Designing a minibinder against a type 1 glutamine amidotransferase

How can a small protein hold on to a surface made largely of loops, where oily side chains lie among charges and exposed backbone groups? Covering the oily parts releases ordered water, but any polar group buried along with them needs a new partner. That was the problem posed by this site on a type 1 glutamine amidotransferase from Deferribacterales. All structures and outcomes here were computed, so each effect on binding is a prediction and not a measurement.

The target sequence was: MKIIISDNNDSFTHNLAHLVFRVSGFEPEVIPWMKLEQSKLPEAGHLFISPGPGCPAEYPLYSFITALHIPVTGICLGMQILNEIHGGQTMRAPEPVHGKTDTIIWQNNSYTVARYHSLYCGSVAECFDITAENTEGLPMIIRHKTKPFTGFQFHPESFLTEKGEEFIRYALAK

The starting binder, 73 residues long, was: DIEKLKKKVAQYAGKEYLLSDLAKKLGLSSEKDSEALLYFADELGYIIRDDFNIILKEEDGKYYITIYSKDDN

The predicted pose of the binder on its target:
């Protein structure tokens, strides 16, 4: 399986690569987002969209993803990009994020996850289901209804995230 | 001052450090709690993101940090 990580100028992209390798057994190729070769992506087994600074509007090259049929997983900024290219919106959280962690409810279990920004998907595109929320009802995991697209609003690659491998396993399962 | 921090970080680039030791060298003294040290590493990574990559590693209950210049890639 060929796994590609599109790097949105994140300092920890190699930690994400290491986590994905541990879970999948395949070493990801890390490519800066502006050097991504769109014509070669349909041959990949999975595309990861890294965290990064700013907001989805600063990354217009990703609009092509709506035409992909391969698995795609967006992390933090990457989730917001996936949502916005499908018609959703990014907003400032109603409550400021206090500290560096948040709590989510996923599959009837509570998890502590690393979350650093007060931006969130305030409007989730209709083609996605919200499969996890934080305790305030903010979307934390989204999954496309018909395509293998997954978004996490937190950092599975952070040591502050409980069971980060479980979230990556979930993304890889479809 | 961000530019002073980046110059100081450049002195330590390319070598692995115990996270607590690098935090002391950069002026985050007396941090021994693992959670606080991880918060420091995340803040540092955000501040220096334009010039550097960071790799964190855990081994035997301790955290290690390596900082790399992006110009080397």
């Amino acid at each position: 399986m060929k796994i590609i990580i599109s790097d949105n100028n994140d300092s920890f992209t190699h930690n994400l690569a290491h986590l994905v390798f541990r879970v999948s057994g395949f070493e990801p190729e890390v490519i800066p987002w502006m050097k991504l070769e769109q014509s070669k992506l349909p041959e990949a087994g999975h595309l990861f969209i890294s965290p990064g600074p700013g907001c989805p509007a600063e990354y217009p090259l990703y609009s092509f993803i709506t035409a992909l049929h391969i698995p795609v997983t967006g992390i933090c900024l990457g989730m917001q990009i996936l949502n916005e290219i499908h018609g959703g919106q990014t907003m400032r959280a109603p409550e400021p994020v206090h500290g560096k962690t948040d709590t989510i409810i996923w599959q009837n279990n509570s998890y502590t996850v690393a979350r650093y920004h007060s931006l969130y998907c305030g409007s989730v595109a209709e083609c996605f289901d919200i499969t996890a929320e934080n305790t305030e009802g903010l979307p934390m995991i989204i999954r496309h209804k018909t395509k293998p697209f997954t978004g996490f609003q937190f950092h599975p690659e952070s040591f502050l995230t409980e069971k980060g491998e479980e979230f990556i396993r979930y993304a890889l399962a479809k | 001052d961000i530019e002073k921090l980046k110059k100081k970080v450049a002195q330590y680039a390319g070598k692995e450090y115990l996270l607590s030791d690098l935090a002391k060298k950069l002026g985050l003294s007396s941090e021994k709690d693992s959670e606080a040290l991880l918060y420091f590493a995340d803040e540092l990574g955000y501040i220096i993101r334009d010039d550097f990559n960071i790799i964190l590693k855990e081994e035997d209950g301790k955290y290690y940090i390596t900082i790399y210049s992006k110009d080397d890639n």

In the starting model, the binder's third helix lay against Lys100, Tyr116, Phe159 and Leu160 of the target, while its first strand ran past the target's Ser11, Phe12, His14 and Asn15. A script chose the substitutions, all in the binder, and each variant was built on the running best and compared with it.

1. The first variant combined I48Y, Y63N and K70A, and it was a much poorer predicted binder. The binder's Tyr63 had rested against the target's Phe159, Lys70 had hydrogen-bonded to the target's Asn9, and Ile48 had only grazed Ser11. The variant could not be placed reliably on the target, so its contacts were unknown. Losing an aromatic ring, losing a hydrogen-bond donor and adding bulk were all possible causes.

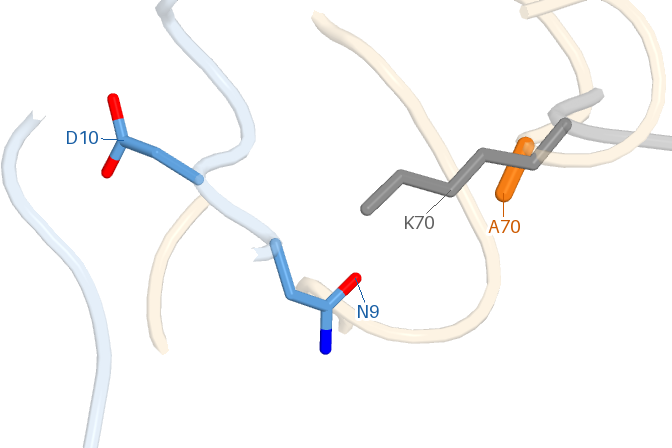
K70A near the target's Asn9 and Asp10, with the variant laid onto the earlier pose, the old side chain gray, the new one orange and target residues blue. Each close-up shows one of several predicted models, with close polar atoms joined by dashes; the discussion ignores those that don't recur across predictions.

2. Together, F52S, L56Y and K70L were predicted to be strongly deleterious. In the binder's first strand, Phe52 had made a backbone hydrogen bond to the target's Ser11, and Leu56 had nestled against Phe12 and Phe159 while its backbone bonded to Asn15. Tyrosine may have been too large for that spot, and leucine at 70 could not replace the lysine's bond to Asn9. With no dependable model of the complex, these explanations could not be separated.

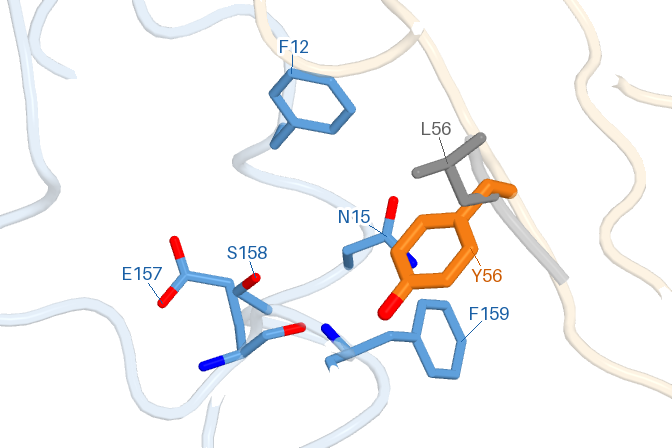
L56Y laid onto the earlier pose, beside the target's Phe12, Asn15 and Phe159.

3. L38F on its own gave a poorer predicted binder. Leu38, in the third helix, had lain against the target's Phe159 and Leu160, and with phenylalanine the binder's position became uncertain. Both side chains are hydrophobic, so the likely issue was shape: a broad, rigid ring may not fit where a branched leucine does.

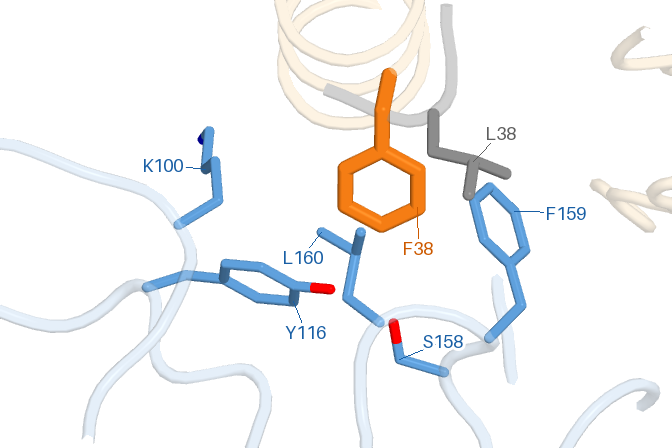
L38F with the target's Tyr116, Phe159 and Leu160.

4. Y68F was predicted to be beneficial. Tyr68, in the binder's second strand, had made no lasting contact with the target, whereas Phe68 settled against the target's His14. The two differ only by a hydroxyl group, and removing it plausibly let the ring approach the histidine without burying a polar atom. This variant became the running best.

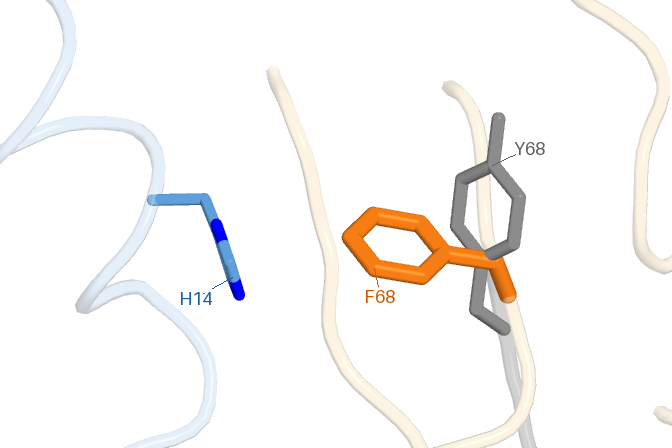
Y68F beside the target's His14.

5. With Y39D, the design became a much poorer predicted binder. The binder's Tyr39 had stretched along the target's Lys100 and Leu160 and hydrogen-bonded to the Lys100 backbone. No reliable pose emerged for the variant. A neighboring lysine might seem to invite an acid, but aspartate was probably too short to cover this surface, and its charge would be costly to bury beside a leucine.

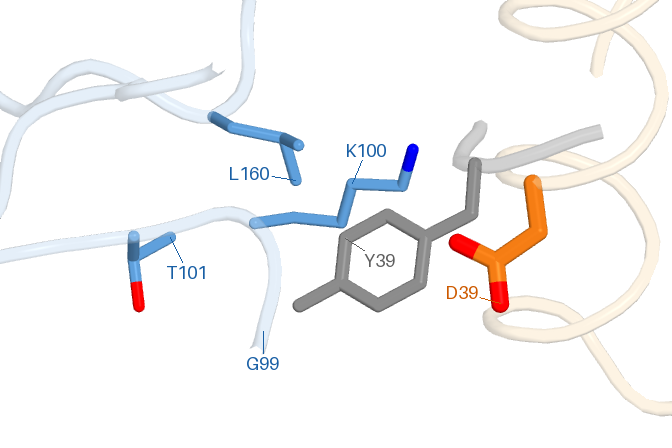
Y39D with the target's Gly99, Lys100, Thr101 and Leu160.

6. I55L was predicted to be deleterious. The binder's Ile55 had leaned on the target's His14, and leucine touched Asn15 instead. These isomers differ only in where they branch, which suggested that isoleucine's shape suited the histidine. Its branch next to the backbone also tends to favor strands like this one.

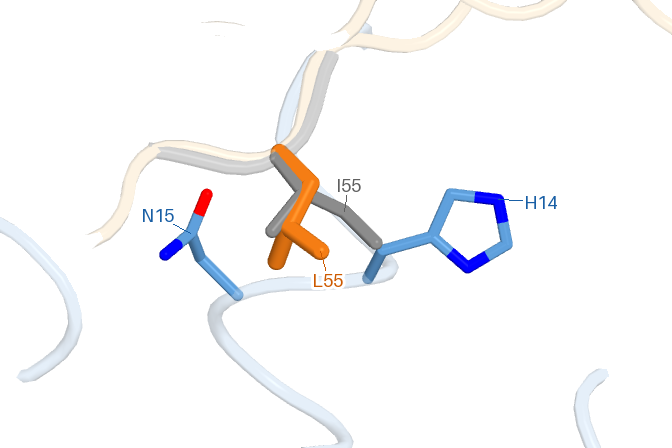
I55L near the target's His14 and Asn15.

7. The combination of L38V, A41N and F68L made a far poorer predicted binder. It shortened the side chain facing the target's Phe159 and Leu160, put a polar amide where alanine had brushed Phe12, and removed the ring beside His14. Each change could have weakened a nonpolar contact, but the complex was too uncertain to show which mattered.

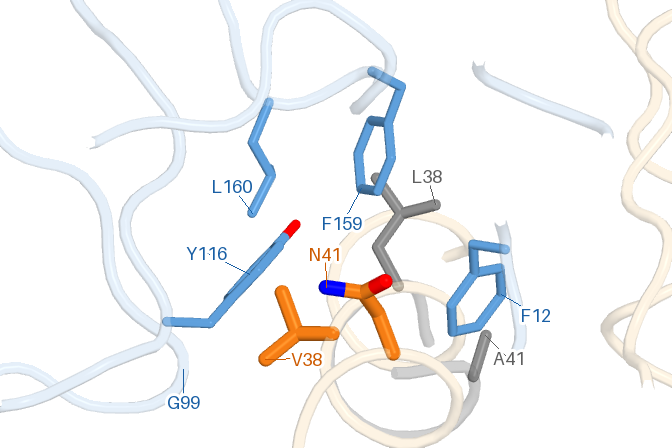
L38V and A41N with the target's Phe12, Phe159 and Leu160.

8. I54V was predicted to be neutral. Like isoleucine, valine paired its backbone with that of the target's Ser11 and touched Phe12, although elsewhere the binder's Tyr39 lost contact with Leu160. The extra carbon of isoleucine apparently contributed little. The running best kept Ile54.

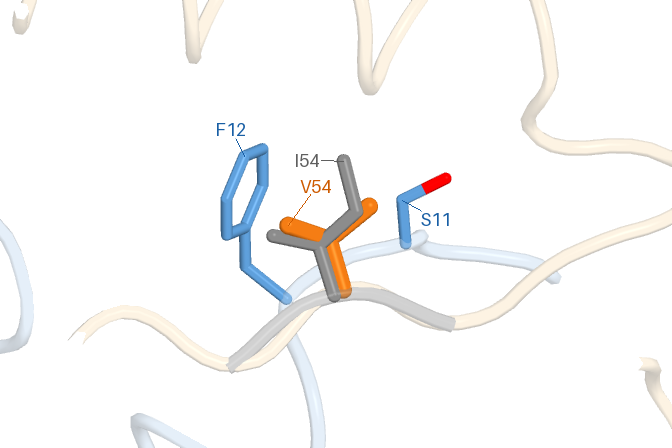
I54V beside the target's Ser11 and Phe12.

9. Y39Q was also predicted to be neutral, and it was not carried forward. Glutamine still lay along the target's Lys100 and Leu160, but lacked the tyrosine's hydrogen bond to the Lys100 backbone. Set beside the aspartate variant, this suggested that neither the ring nor that bond was essential, and that an uncharged side chain with enough reach would do.

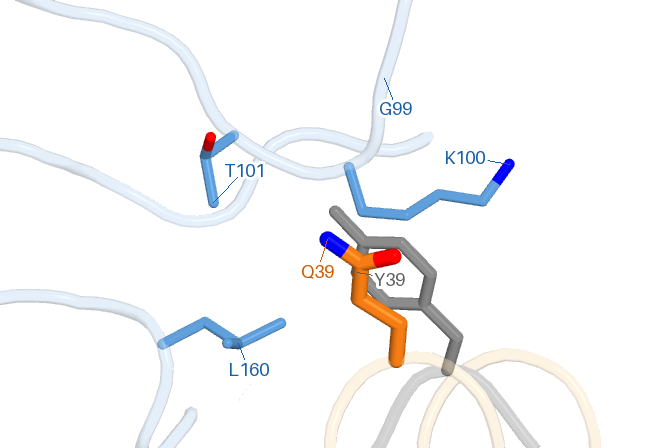
Y39Q with the target's Gly99, Lys100 and Leu160.

10. The single substitution L56F was predicted to be strongly deleterious. Leucine had touched both Phe12 and Phe159 of the target, and the phenylalanine variant had no trustworthy pose. Adding a ring to an aromatic cluster can look attractive, but this space seemed to be sized for leucine. That reading also fitted the earlier variant containing L56Y.

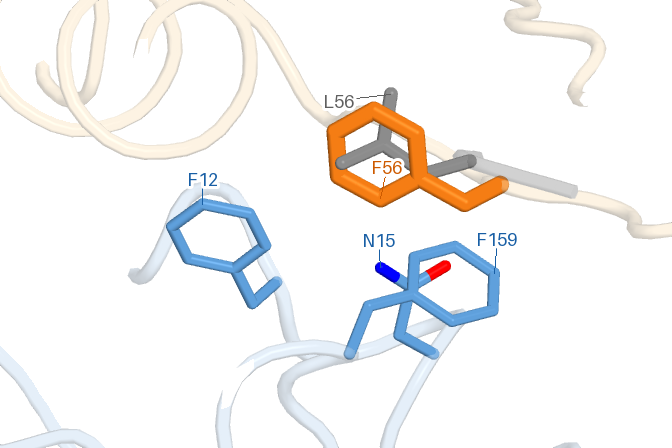
L56F among the target's Phe12, Asn15 and Phe159.

11. D50G produced a much better predicted binder. Asp50, in a binder loop, had hydrogen-bonded to the target's Asn9, and glycine instead bonded to it backbone to backbone. The binder's Lys70 traded its hydrogen bond to Asn9 for close packing there and gained a salt bridge with the target's Asp7, while Ile54 came to rest against Ser11. Glycine's flexibility probably let the loop sit closer, and removing a negative charge may have helped near the acidic Asp7 and Asp10. This became the running best.

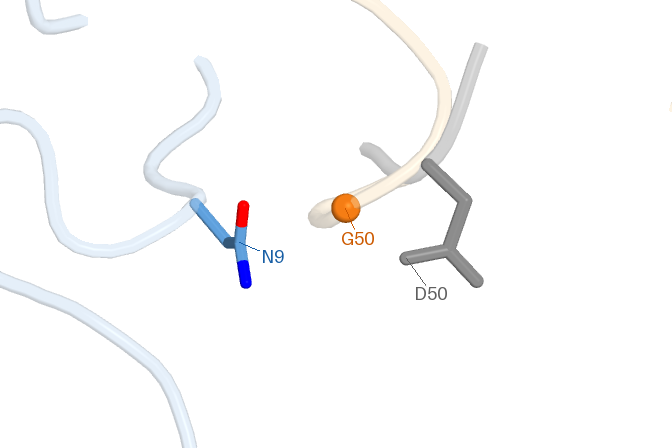
D50G next to the target's Asn9.

12. A variant carrying D42A, E43D and K57W was a better predicted binder. Alanine at 42 kept the contact with the target's Tyr116 without bringing a charge to it. Glu43 had by then been only skimming the target's Lys100, and Asp43 formed a salt bridge with it. Trp57, like the lysine before it, hardly reached Phe159. The binder's Tyr39 also gained contact with Gly99 and recovered its hydrogen bond to the Lys100 backbone. The helix may have seated better, though no single substitution could be credited. All three entered the running best.

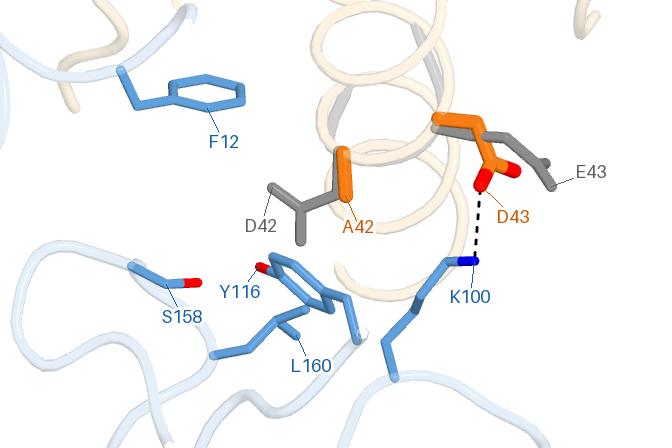
D42A and E43D with the target's Lys100, Tyr116 and Leu160.

13. G45S, F52G and N73Q were jointly predicted to be strongly deleterious. Ser45 kept the glycine's backbone bond to the target's Ser11 and added contact with Phe12. Position 52 remained only loosely in touch with Asp10 and Ser11, and Gln73 lost the asparagine's contact with Lys35. Elsewhere, the binder's Ile54, Phe68 and Lys70 lost their packing against Ser11, His14 and Asn9, respectively. Serine may have wedged the surfaces apart, or glycine may have loosened the strand.

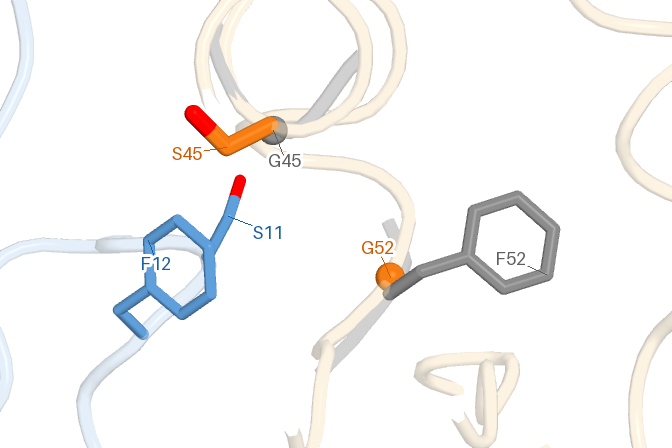
G45S and F52G near the target's Ser11 and Phe12.

14. E58N was predicted to be neutral, leaving the running best unchanged. Glutamate and asparagine both lay against the target's Phe159, so the contact seemed not to depend on a negative charge.

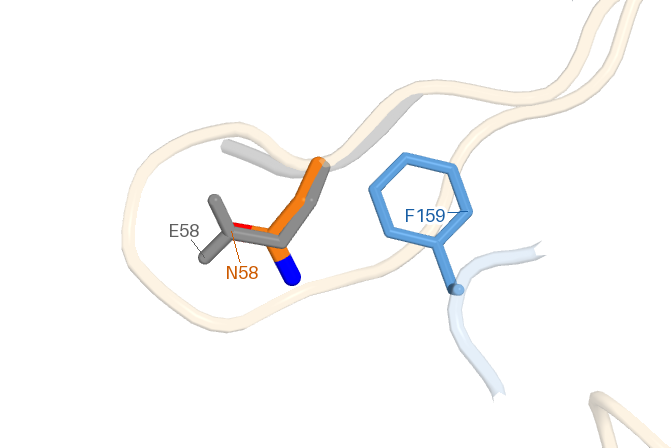
E58N beside the target's Phe159.

15. Combining R49I, N53R and E58Q gave a much poorer predicted binder. The original residues had touched the target's Pro53, His14 and Phe159, respectively, and the variant could not be positioned with any certainty. Since position 58 had tolerated an amide, suspicion fell more on losing the long arginine at 49 or crowding His14 with a new one at 53, although neither was tested alone.

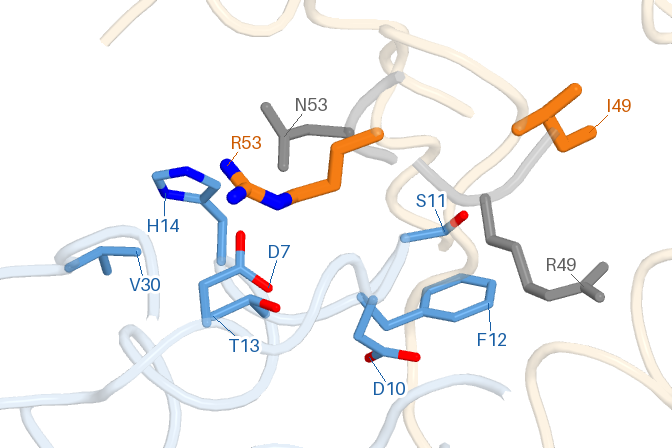
N53R and R49I laid onto the earlier pose, with the target's Asp10, Ser11, Phe12 and His14.

16. I55A, L56Q and K70E, made together, were predicted to be strongly deleterious. Ala55 left the target's His14 and only brushed Asn15. Gln56 kept the backbone bond to Asn15 and the contact with Phe159, but lost Phe12. Lys70 had engaged Asp7, Asn9 and the Asp10 backbone, whereas glutamate held none of them, as might be expected of an acid facing acids. The binder's Arg49 gained a backbone bond to Ser11, but Ile54 lost its packing there. Any of these losses could have contributed.

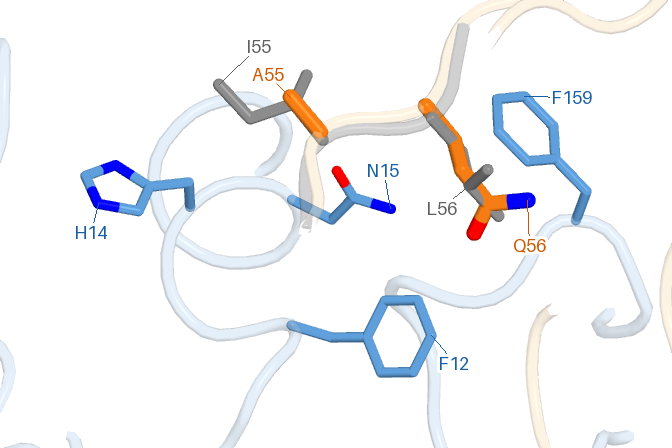
L56Q and I55A with the target's Phe12, His14, Asn15 and Phe159.

17. N73Q alone was predicted to be neutral and was not kept. The binder's last residue exchanged its contact with the target's Lys35 for a hydrogen bond to Asp7. Variant 13 therefore probably owed its result to G45S, F52G or both.

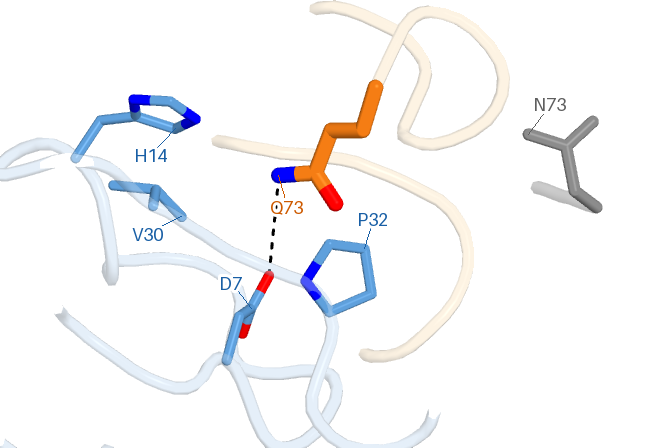
N73Q with the old binder laid onto the new pose, near the target's Asp7, His14, Val30 and Pro32.

The best design overall was variant 12, which differed from the start by D42A, E43D, D50G, K57W and Y68F. It was a much better predicted binder than the starting design, and its interface was modelled with confidence.

Its sequence was: DIEKLKKKVAQYAGKEYLLSDLAKKLGLSSEKDSEALLYFAADLGYIIRGDFNIILWEEDGKYYITIFSKDDN

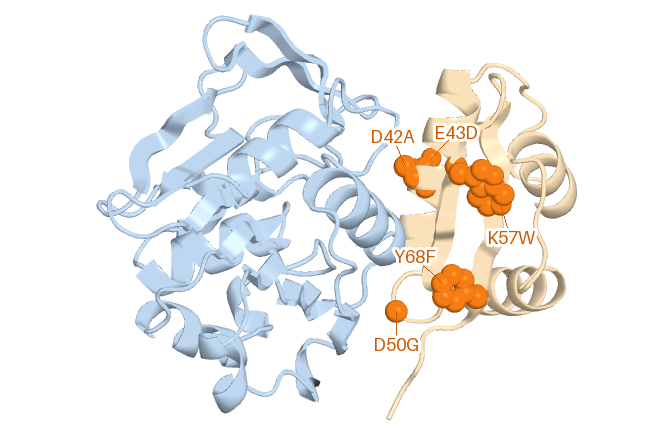
The final complex, with the target pale blue, the binder pale orange and the side chains that differ from the start as orange spheres.

What, then, did this target want? At its hydrophobic patch of Phe12, Phe159 and Leu160, the predictions favored closely fitting aliphatic side chains: leucine at binder positions 38 and 56, and isoleucine or valine at 54. Beside the target's His14, they favored isoleucine at 55 and phenylalanine at 68. Along its Lys100, they favored a long, uncharged residue at 39, either tyrosine or glutamine. Alanine at 42 against Tyr116 and aspartate at 43 opposite Lys100 were supported only as part of a group.

At the target's polar loop from Asn9 to Ser11, the predictions favored close backbone hydrogen bonding, above all through glycine at binder position 50, supported by Gly45 and Ile54. Lysine at 70 complemented the target's Asp7, although it was never changed alone. Positions 58 and 73 tolerated the polar replacements tried singly. The clearest things to avoid were aromatic rings at 38 and 56, a short acid at 39, and leucine in place of isoleucine at 55.